# Side-chain edits at the interface of a nanobody and an ESAT-6-like protein

A phenylalanine set among acidic and basic side chains marked the largely helical site on the target, an ESAT-6-like protein from Bacillaceae. All structures and binding effects described here were computed, and none was measured.

Target sequence: MAGLIRVTPDELERVAAEYRKAGGDIEGILGHIDGLMVNLDGVWDGEAKGAFFEQYDELKEPFRRMHELMEEIHLQLDSTANALRGADADIASQIRR

Starting nanobody sequence: QVQLVESGGGLVQAGGSLRLSCAASGFTFGNYSMHWYRQAPGKEREWVAAINVRDGTTHYADSVKGRFTISRDNAKNTVYLQMNSLKPEDTAVYYCNVRRFPPLGPIENYWGQGTQVTVSA

This is the structural model for those sequences.
Amino acid sequence: MAGLIRVTPDELERVAAEYRKAGGDIEGILGHIDGLMVNLDGVWDGEAKGAFFEQYDELKEPFRRMHELMEEIHLQLDSTANALRGADADIASQIRR
Amino acid sequence: QVQLVESGGGLVQAGGSLRLSCAASGFTFGNYSMHWYRQAPGKEREWVAAINVRDGTTHYADSVKGRFTISRDNAKNTVYLQMNSLKPEDTAVYYCNVRRFPPLGPIENYWGQGTQVTVSA
Repeated sequence: MAGLIRVTPDELERVAAEYRKAGGDIEGILGHIDGLMVNLDGVWDGEAKGAFFEQYDELKEPFRRMHELMEEIHLQLDSTANALRGADADIASQIRR
Repeated sequence: QVQLVESGGGLVQAGGSLRLSCAASGFTFGNYSMHWYRQAPGKEREWVAAINVRDGTTHYADSVKGRFTISRDNAKNTVYLQMNSLKPEDTAVYYCNVRRFPPLGPIENYWGQGTQVTVSA
């Protein structure tokens, strides 16, 4: 009852692009929040601001790691697609002999 | 590397004007703000003015609002502080600060060496 795994290089690259988009979305959200933090920096003065900015740096770290993960998955899926194309080309070459 | 160079400080009589400059180099465009701080002898450093260099939004401490104007020249990567109607209590070392918010990194703070402003009665 096992189903066939049906994956093509084109499908892997399509899925890889979704992970690349997700990584870009994370970076975009952080860039937007950074813009808000710049605005806050201009209107807020005192030691509490410093503590808040330190907390923001700490909370940003998991999002940076998630961005890295999305990039890794994207690259691995593209690499797998390239390997599958190479394998298919090798098989076709052997058949034509 | 980031470098900040202040200039334009000096001695001026009360009611006079000075224009401070802060030339910045060594960083790429992005989310950042430039600030002026000042520190009088025996006092804590206090914030004076800020500019968001992406959109030009400005903010001022109540003590200088209406008298000081912060502005920028993007071509020279330079921020100015025009100080009018100066008072003896404005006497301080004025520092330029750049605070950068890299999207995938920690907040960065850079300071200049400071420029002395002295306002005589």

Residues were numbered sequentially along each chain, without an antibody numbering scheme. Each design was made from, and compared with, the best so far, called the incumbent. All edited residues belonged to the binder.

1. S33M+P102N changed CDR1 Ser33, which hydrogen-bonded to target Asp41, and CDR3 Pro102, whose backbone bonded to target Lys60. Predicted binding improved, and both edits were kept. Met33 lay against target Val38, Asp41 and Gly42, while the Asn102 backbone bonded to target Asp34 and Lys60. Binder Asn31 and Asn52 lost hydrogen bonds, and Phe101 reached target Tyr56. Broader packing may have outweighed the lost bonds, but neither edit was isolated.

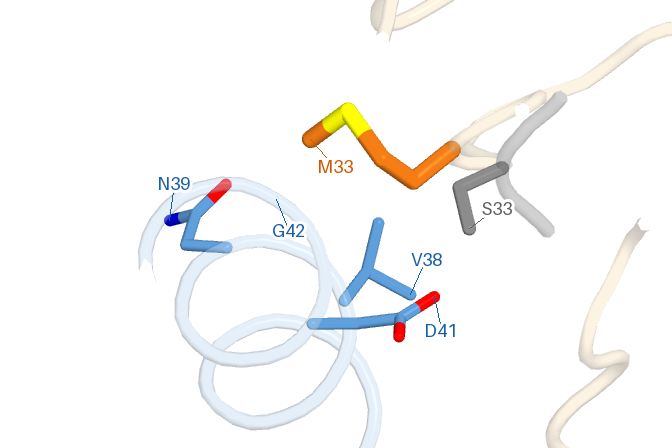
S33M is shown with the old side chain in gray, the new one in orange, and target Val38, Asn39, Asp41 and Gly42 in blue. The close-ups each come from a single predicted structure, whose polar contacts are dashed; the description keeps to bonds found in a majority of the models.

2. R99Y replaced a CDR3 arginine that formed a salt bridge with target Asp41, touched Phe53 and lay near the like-charged Lys49. Predicted binding was essentially unchanged, so the incumbent stayed. Tyr99 rested against the same target residues. Aromatic packing and relief of repulsion may have offset the lost salt bridge.

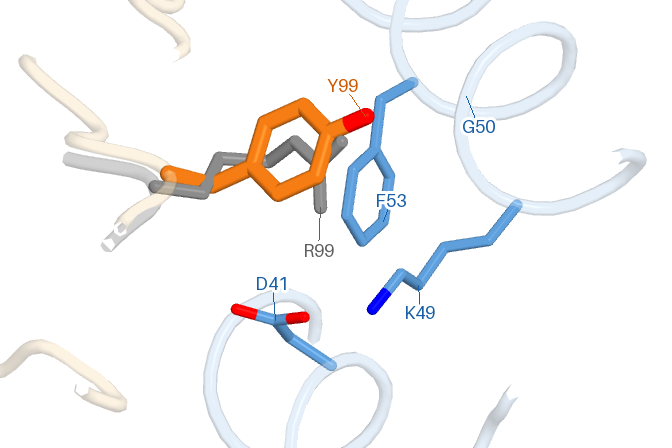
R99Y is shown with target Asp41, Lys49, Gly50 and Phe53.

3. P106L altered a CDR3 proline that only grazed target Asp57 and Arg64. The edit was expected to hurt binding and was dropped. Leu106 leaned on Asp57, but binder Phe101 lost target Tyr56 and binder Pro103 lost target Glu27. The rigid proline may have helped shape the loop.

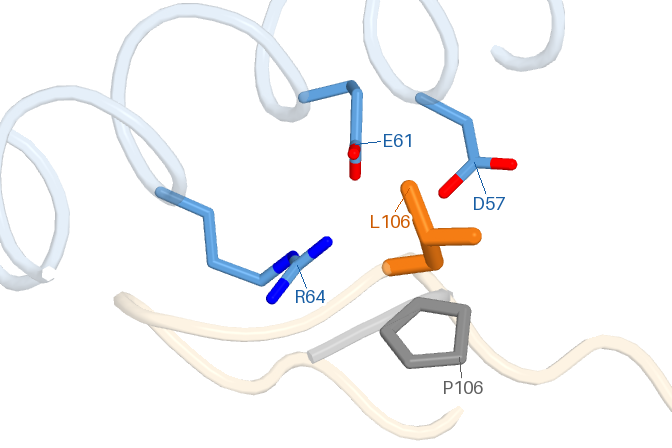
P106L is shown with target Asp57, Glu61 and Arg64.

4. F29S+I107D changed CDR1 Phe29, which had no lasting target contact, and CDR3 Ile107, which touched target Phe53, Tyr56 and Asp57 and bonded to Asp57 through its backbone. Predicted binding improved, and this design became the incumbent. Ser29 remained outside the interface. Asp107 kept the backbone bond and formed salt bridges with target Lys60 and Arg64, and Arg64 also bonded to the backbone of binder Asn102 and Pro103. These gains plausibly outweighed repulsion from target Asp34 and Asp57 and the loss of binder Arg99's salt bridge, although F29S could have contributed.

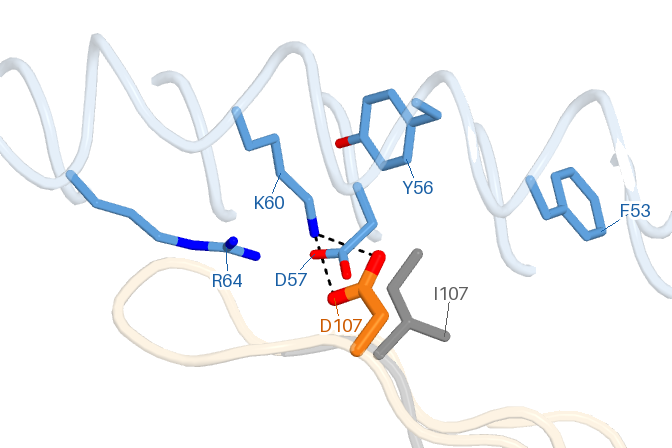
I107D is shown with target Phe53, Tyr56, Asp57, Lys60 and Arg64.

5. L104W enlarged a CDR3 leucine resting against target Glu27 and His67. Predicted binding was greatly reduced, and Leu104 stayed. The complex could not be modelled reliably; the indole ring may have been too bulky for this spot.

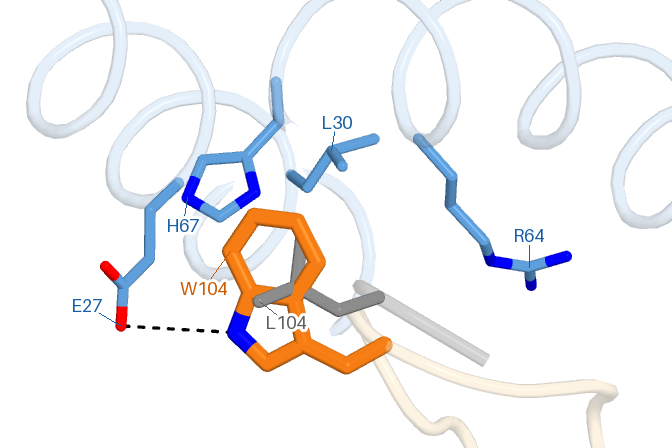
L104W is shown with target Glu27, Leu30, Arg64 and His67.

6. R99K+F101A changed Arg99, which touched target Phe53, and CDR3 Phe101, which nestled among target Asp34, Met37, Val38, Phe53 and Tyr56. The pair was expected to hurt binding severely and was discarded. No dependable binding arrangement emerged. Removing the ring from a mostly hydrophobic patch was a likely cause, though its effect could not be separated from that of R99K.

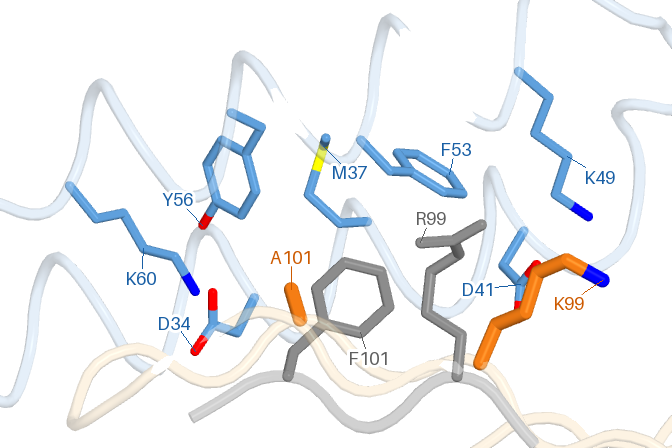
R99K+F101A is overlaid on the earlier design's pose, with target Asp34, Met37, Asp41, Phe53 and Tyr56.

7. M33S+D107I restored two starting residues, replacing Met33, which covered target Val38, Asp41 and Gly42, and Asp107, which paired with target Lys60 and Arg64. Predicted binding was sharply reduced, and the incumbent stood. Ser33 regained its bond to Asp41 and Ile107 touched target Phe53, but the salt bridges vanished, as did the bonds from binder Asn102 and Pro103 to Arg64. This suggested that Met33, Asp107 or both had contributed to the earlier gains.

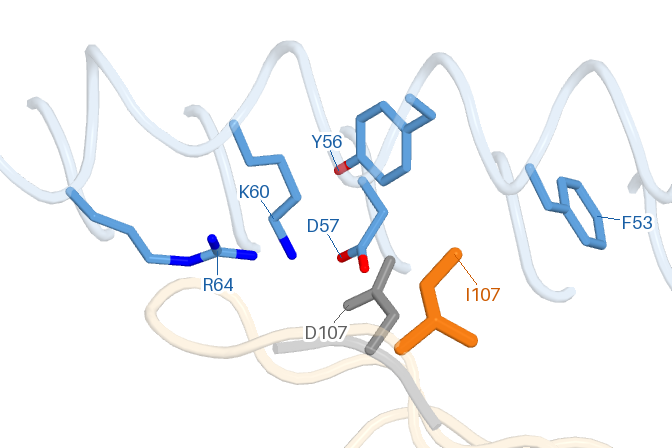
D107I is shown with target Phe53, Tyr56, Asp57, Lys60 and Arg64.

8. R54A shortened a CDR2 arginine that made no persistent contact with the target. The edit was expected to help binding and was carried forward. Ala54 likewise stayed clear of the target, and the contacts offered no explanation for the gain.

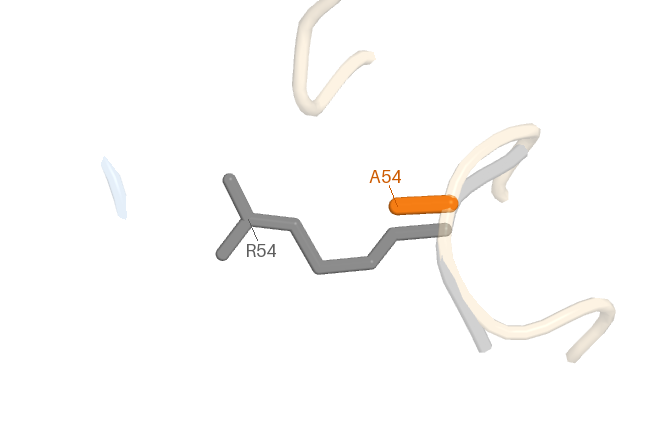
R54A is shown with no target residue near enough to draw.

9. R99G+D107S replaced Arg99, which lay on target Phe53, and Asp107, the partner of target Lys60 and Arg64. A large reduction in predicted binding left the incumbent in place. Gly99 made no stable contact, and Ser107 only hydrogen-bonded to target Asp57. Lost packing, lost charge pairing or a looser loop could each have mattered.

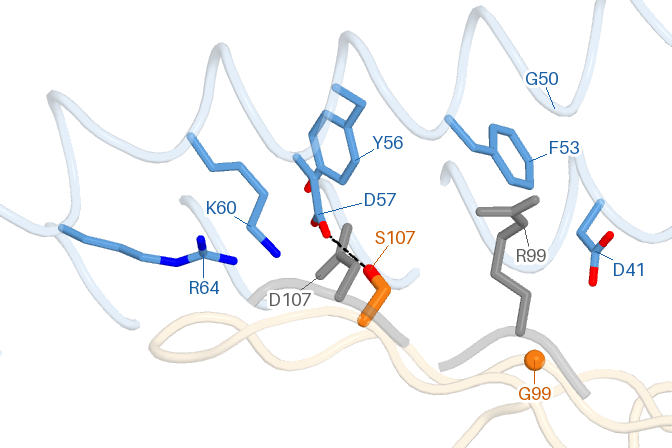
R99G+D107S is shown with target Asp41, Phe53, Asp57, Lys60 and Arg64.

10. H35I exchanged a CDR1 histidine that touched and hydrogen-bonded to target Asp41. Predicted binding was greatly reduced, so His35 was retained. The binder could not be placed with confidence. Isoleucine's side chain cannot hydrogen-bond, and it may have left the Asp41 carboxylate covered but unpartnered.

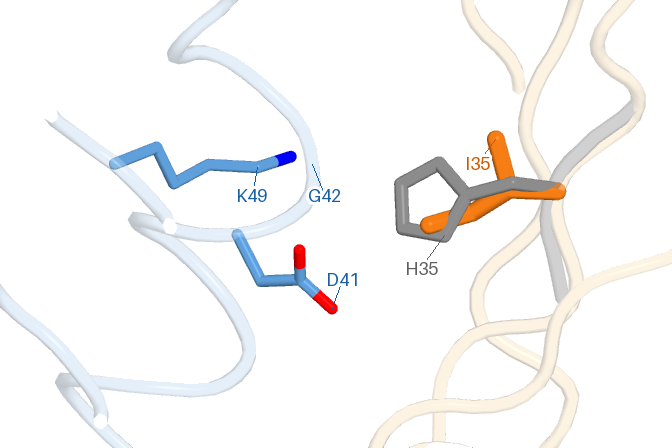
H35I is overlaid on the earlier design's pose, with target Asp41, Gly42 and Lys49.

11. L104R put a positive charge where leucine met target Glu27 and His67. It was expected to hurt binding badly and was not kept. No reliable complex was obtained, despite the possibility of pairing with Glu27. Together with L104W, this suggested a preference for a moderately sized nonpolar side chain; target Arg64 may also have repelled the arginine.

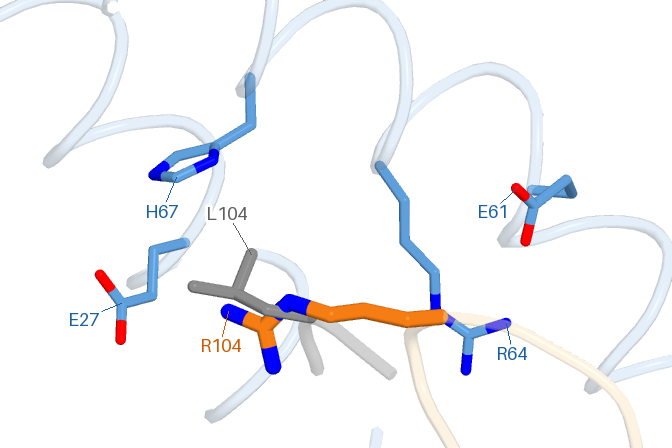
L104R is overlaid on the earlier design's pose, with target Glu27, Glu61, Arg64 and His67.

12. M33Y+N102D changed Met33, which spanned target Val38, Asp41 and Gly42, and Asn102, whose backbone bonded to target Lys60 and Arg64. Predicted binding was much reduced, and neither edit was adopted. Tyr33 touched only Val38 and Gly42, binder Asn31 lost Val38, and neither Asp102 nor binder Pro103 bonded to Arg64. The rigid ring may have fitted poorly, or the added charge may have disturbed the loop.

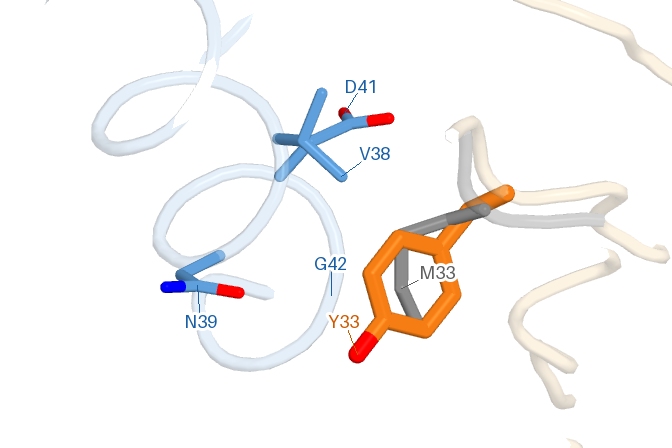
M33Y is shown with target Val38, Asn39, Asp41 and Gly42.

13. F101L+L104V trimmed Phe101, seated in the patch around target Phe53, and Leu104, which touched target Glu27 and His67. Predicted binding was reduced, and the incumbent remained. Val104 kept both neighbors, and Leu101 held the patch except for target Tyr56. Binder Pro103 gained Glu27 but lost its bond to target Arg64. The smaller side chains probably filled the surface less completely, with their separate shares unresolved.

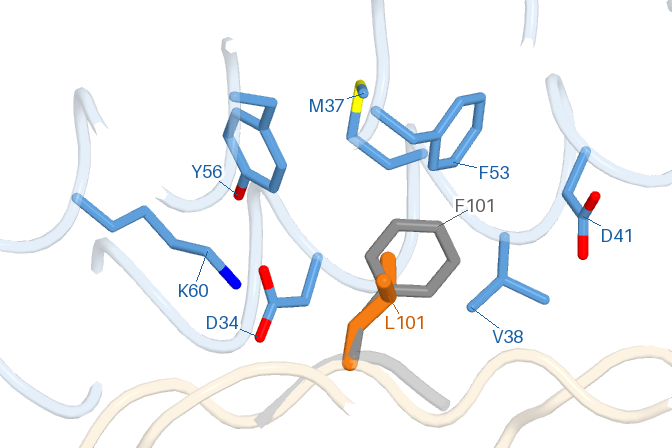
F101L is shown with target Asp34, Met37, Val38, Phe53 and Tyr56.

14. Y32L+N52T altered CDR1 Tyr32, which brushed target Val38, and CDR2 Asn52, which lightly touched target Val38 and Asn39. The pair was expected to hurt binding greatly and was set aside. Its placement on the target was uncertain. Such marginal contacts did not explain the loss, though either residue might have supported its loop's shape.

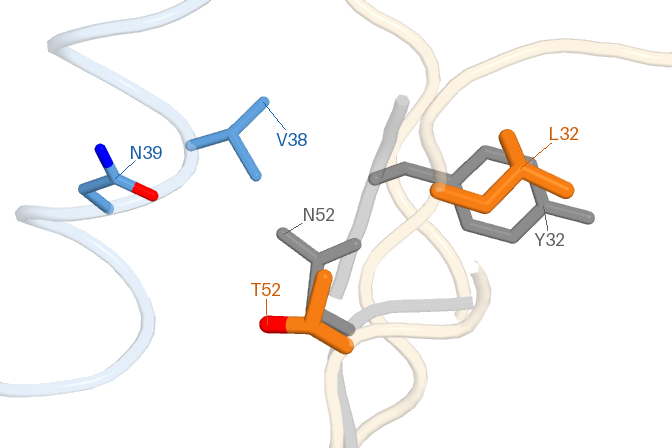
Y32L+N52T is shown with target Val38 and Asn39.

15. P103F+G105Q changed CDR3 Pro103, which touched target Leu30, and Gly105; both bonded to target Arg64 through the backbone. Predicted binding was strongly reduced, and both edits were dropped. The backbone bonds persisted and Phe103 reached target Ile26, Glu27, Leu30 and His67, while binder Leu104 lost Glu27. The wider contact may have come at the cost of a turn suited to proline and glycine.

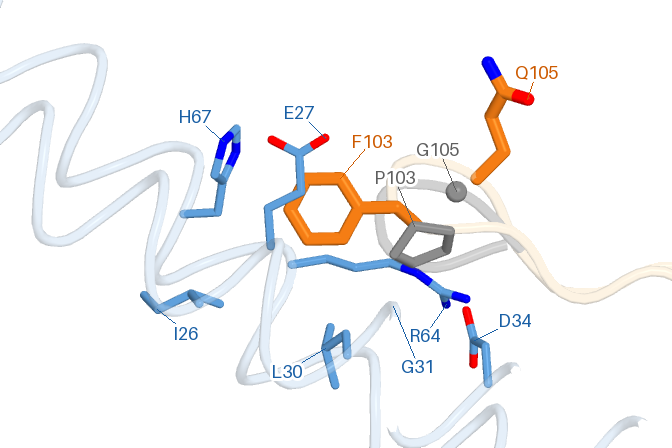
P103F+G105Q is shown with target Ile26, Glu27, Leu30, Arg64 and His67.

16. R99G+N102T replaced Arg99, which rested on target Phe53, and Asn102, whose backbone engaged target Lys60 and Arg64. Predicted binding was greatly reduced, and the incumbent was kept. No trustworthy model of the complex resulted. Both designs containing Gly99 fared poorly, consistent with a need for a sizable side chain there, but each carried a second edit.

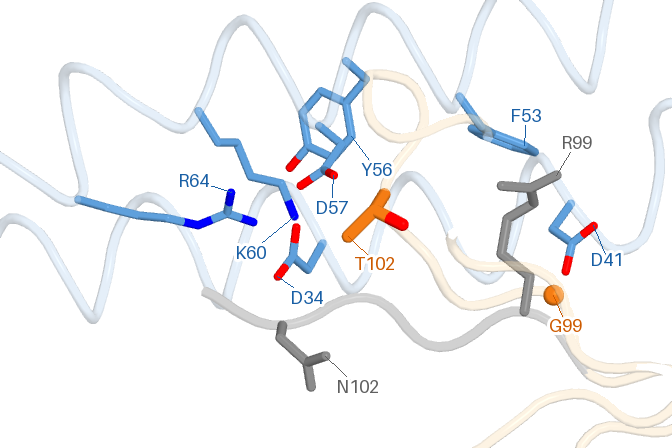
R99G+N102T is overlaid on the earlier design's pose, with target Asp34, Asp41, Phe53, Lys60 and Arg64.

Design 8 was the best overall, carrying F29S+S33M+R54A+P102N+I107D. Its predicted binding was greatly improved over the start, and its interface was modelled with confidence.

Final sequence: QVQLVESGGGLVQAGGSLRLSCAASGFTSGNYMMHWYRQAPGKEREWVAAINVADGTTHYADSVKGRFTISRDNAKNTVYLQMNSLKPEDTAVYYCNVRRFNPLGPDENYWGQGTQVTVSA

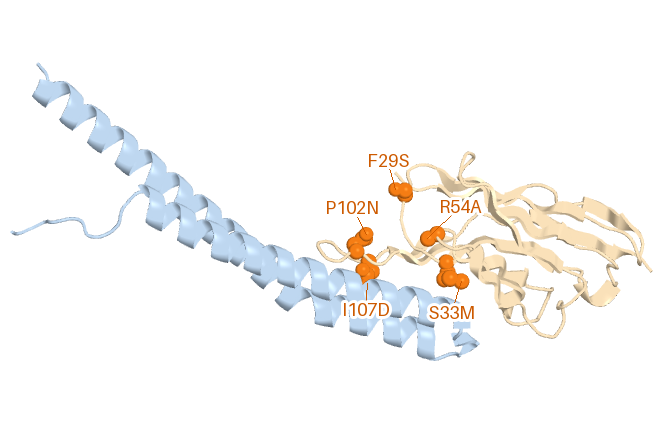
The final complex is shown with the target in pale blue, the binder in pale orange, and side chains that differ from the start as orange spheres.

The predictions favored a binder with aromatic Phe101 against target Met37, Val38, Phe53 and Tyr56, hydrogen-bonding His35 at target Asp41, and medium-sized, nonpolar Leu104 beside target Glu27 and His67. They also favored flexible Met33 over target Val38 and Gly42, and acidic Asp107 joining the Asn102 backbone in engaging target Lys60 and Arg64. The evidence for positions 33, 101, 102 and 107 came only from paired edits. Position 99 accepted arginine or tyrosine against target Phe53, and alanine was preferred to arginine at 54 for no evident reason.

The predictions argued against tryptophan or arginine at 104, isoleucine at 35 and leucine in place of Pro106. Paired edits also counselled against shrinking Phe101, placing glycine at 99, and replacing Pro103 and Gly105 or Tyr32 and Asn52, even where the residues made little contact or a substitute made more.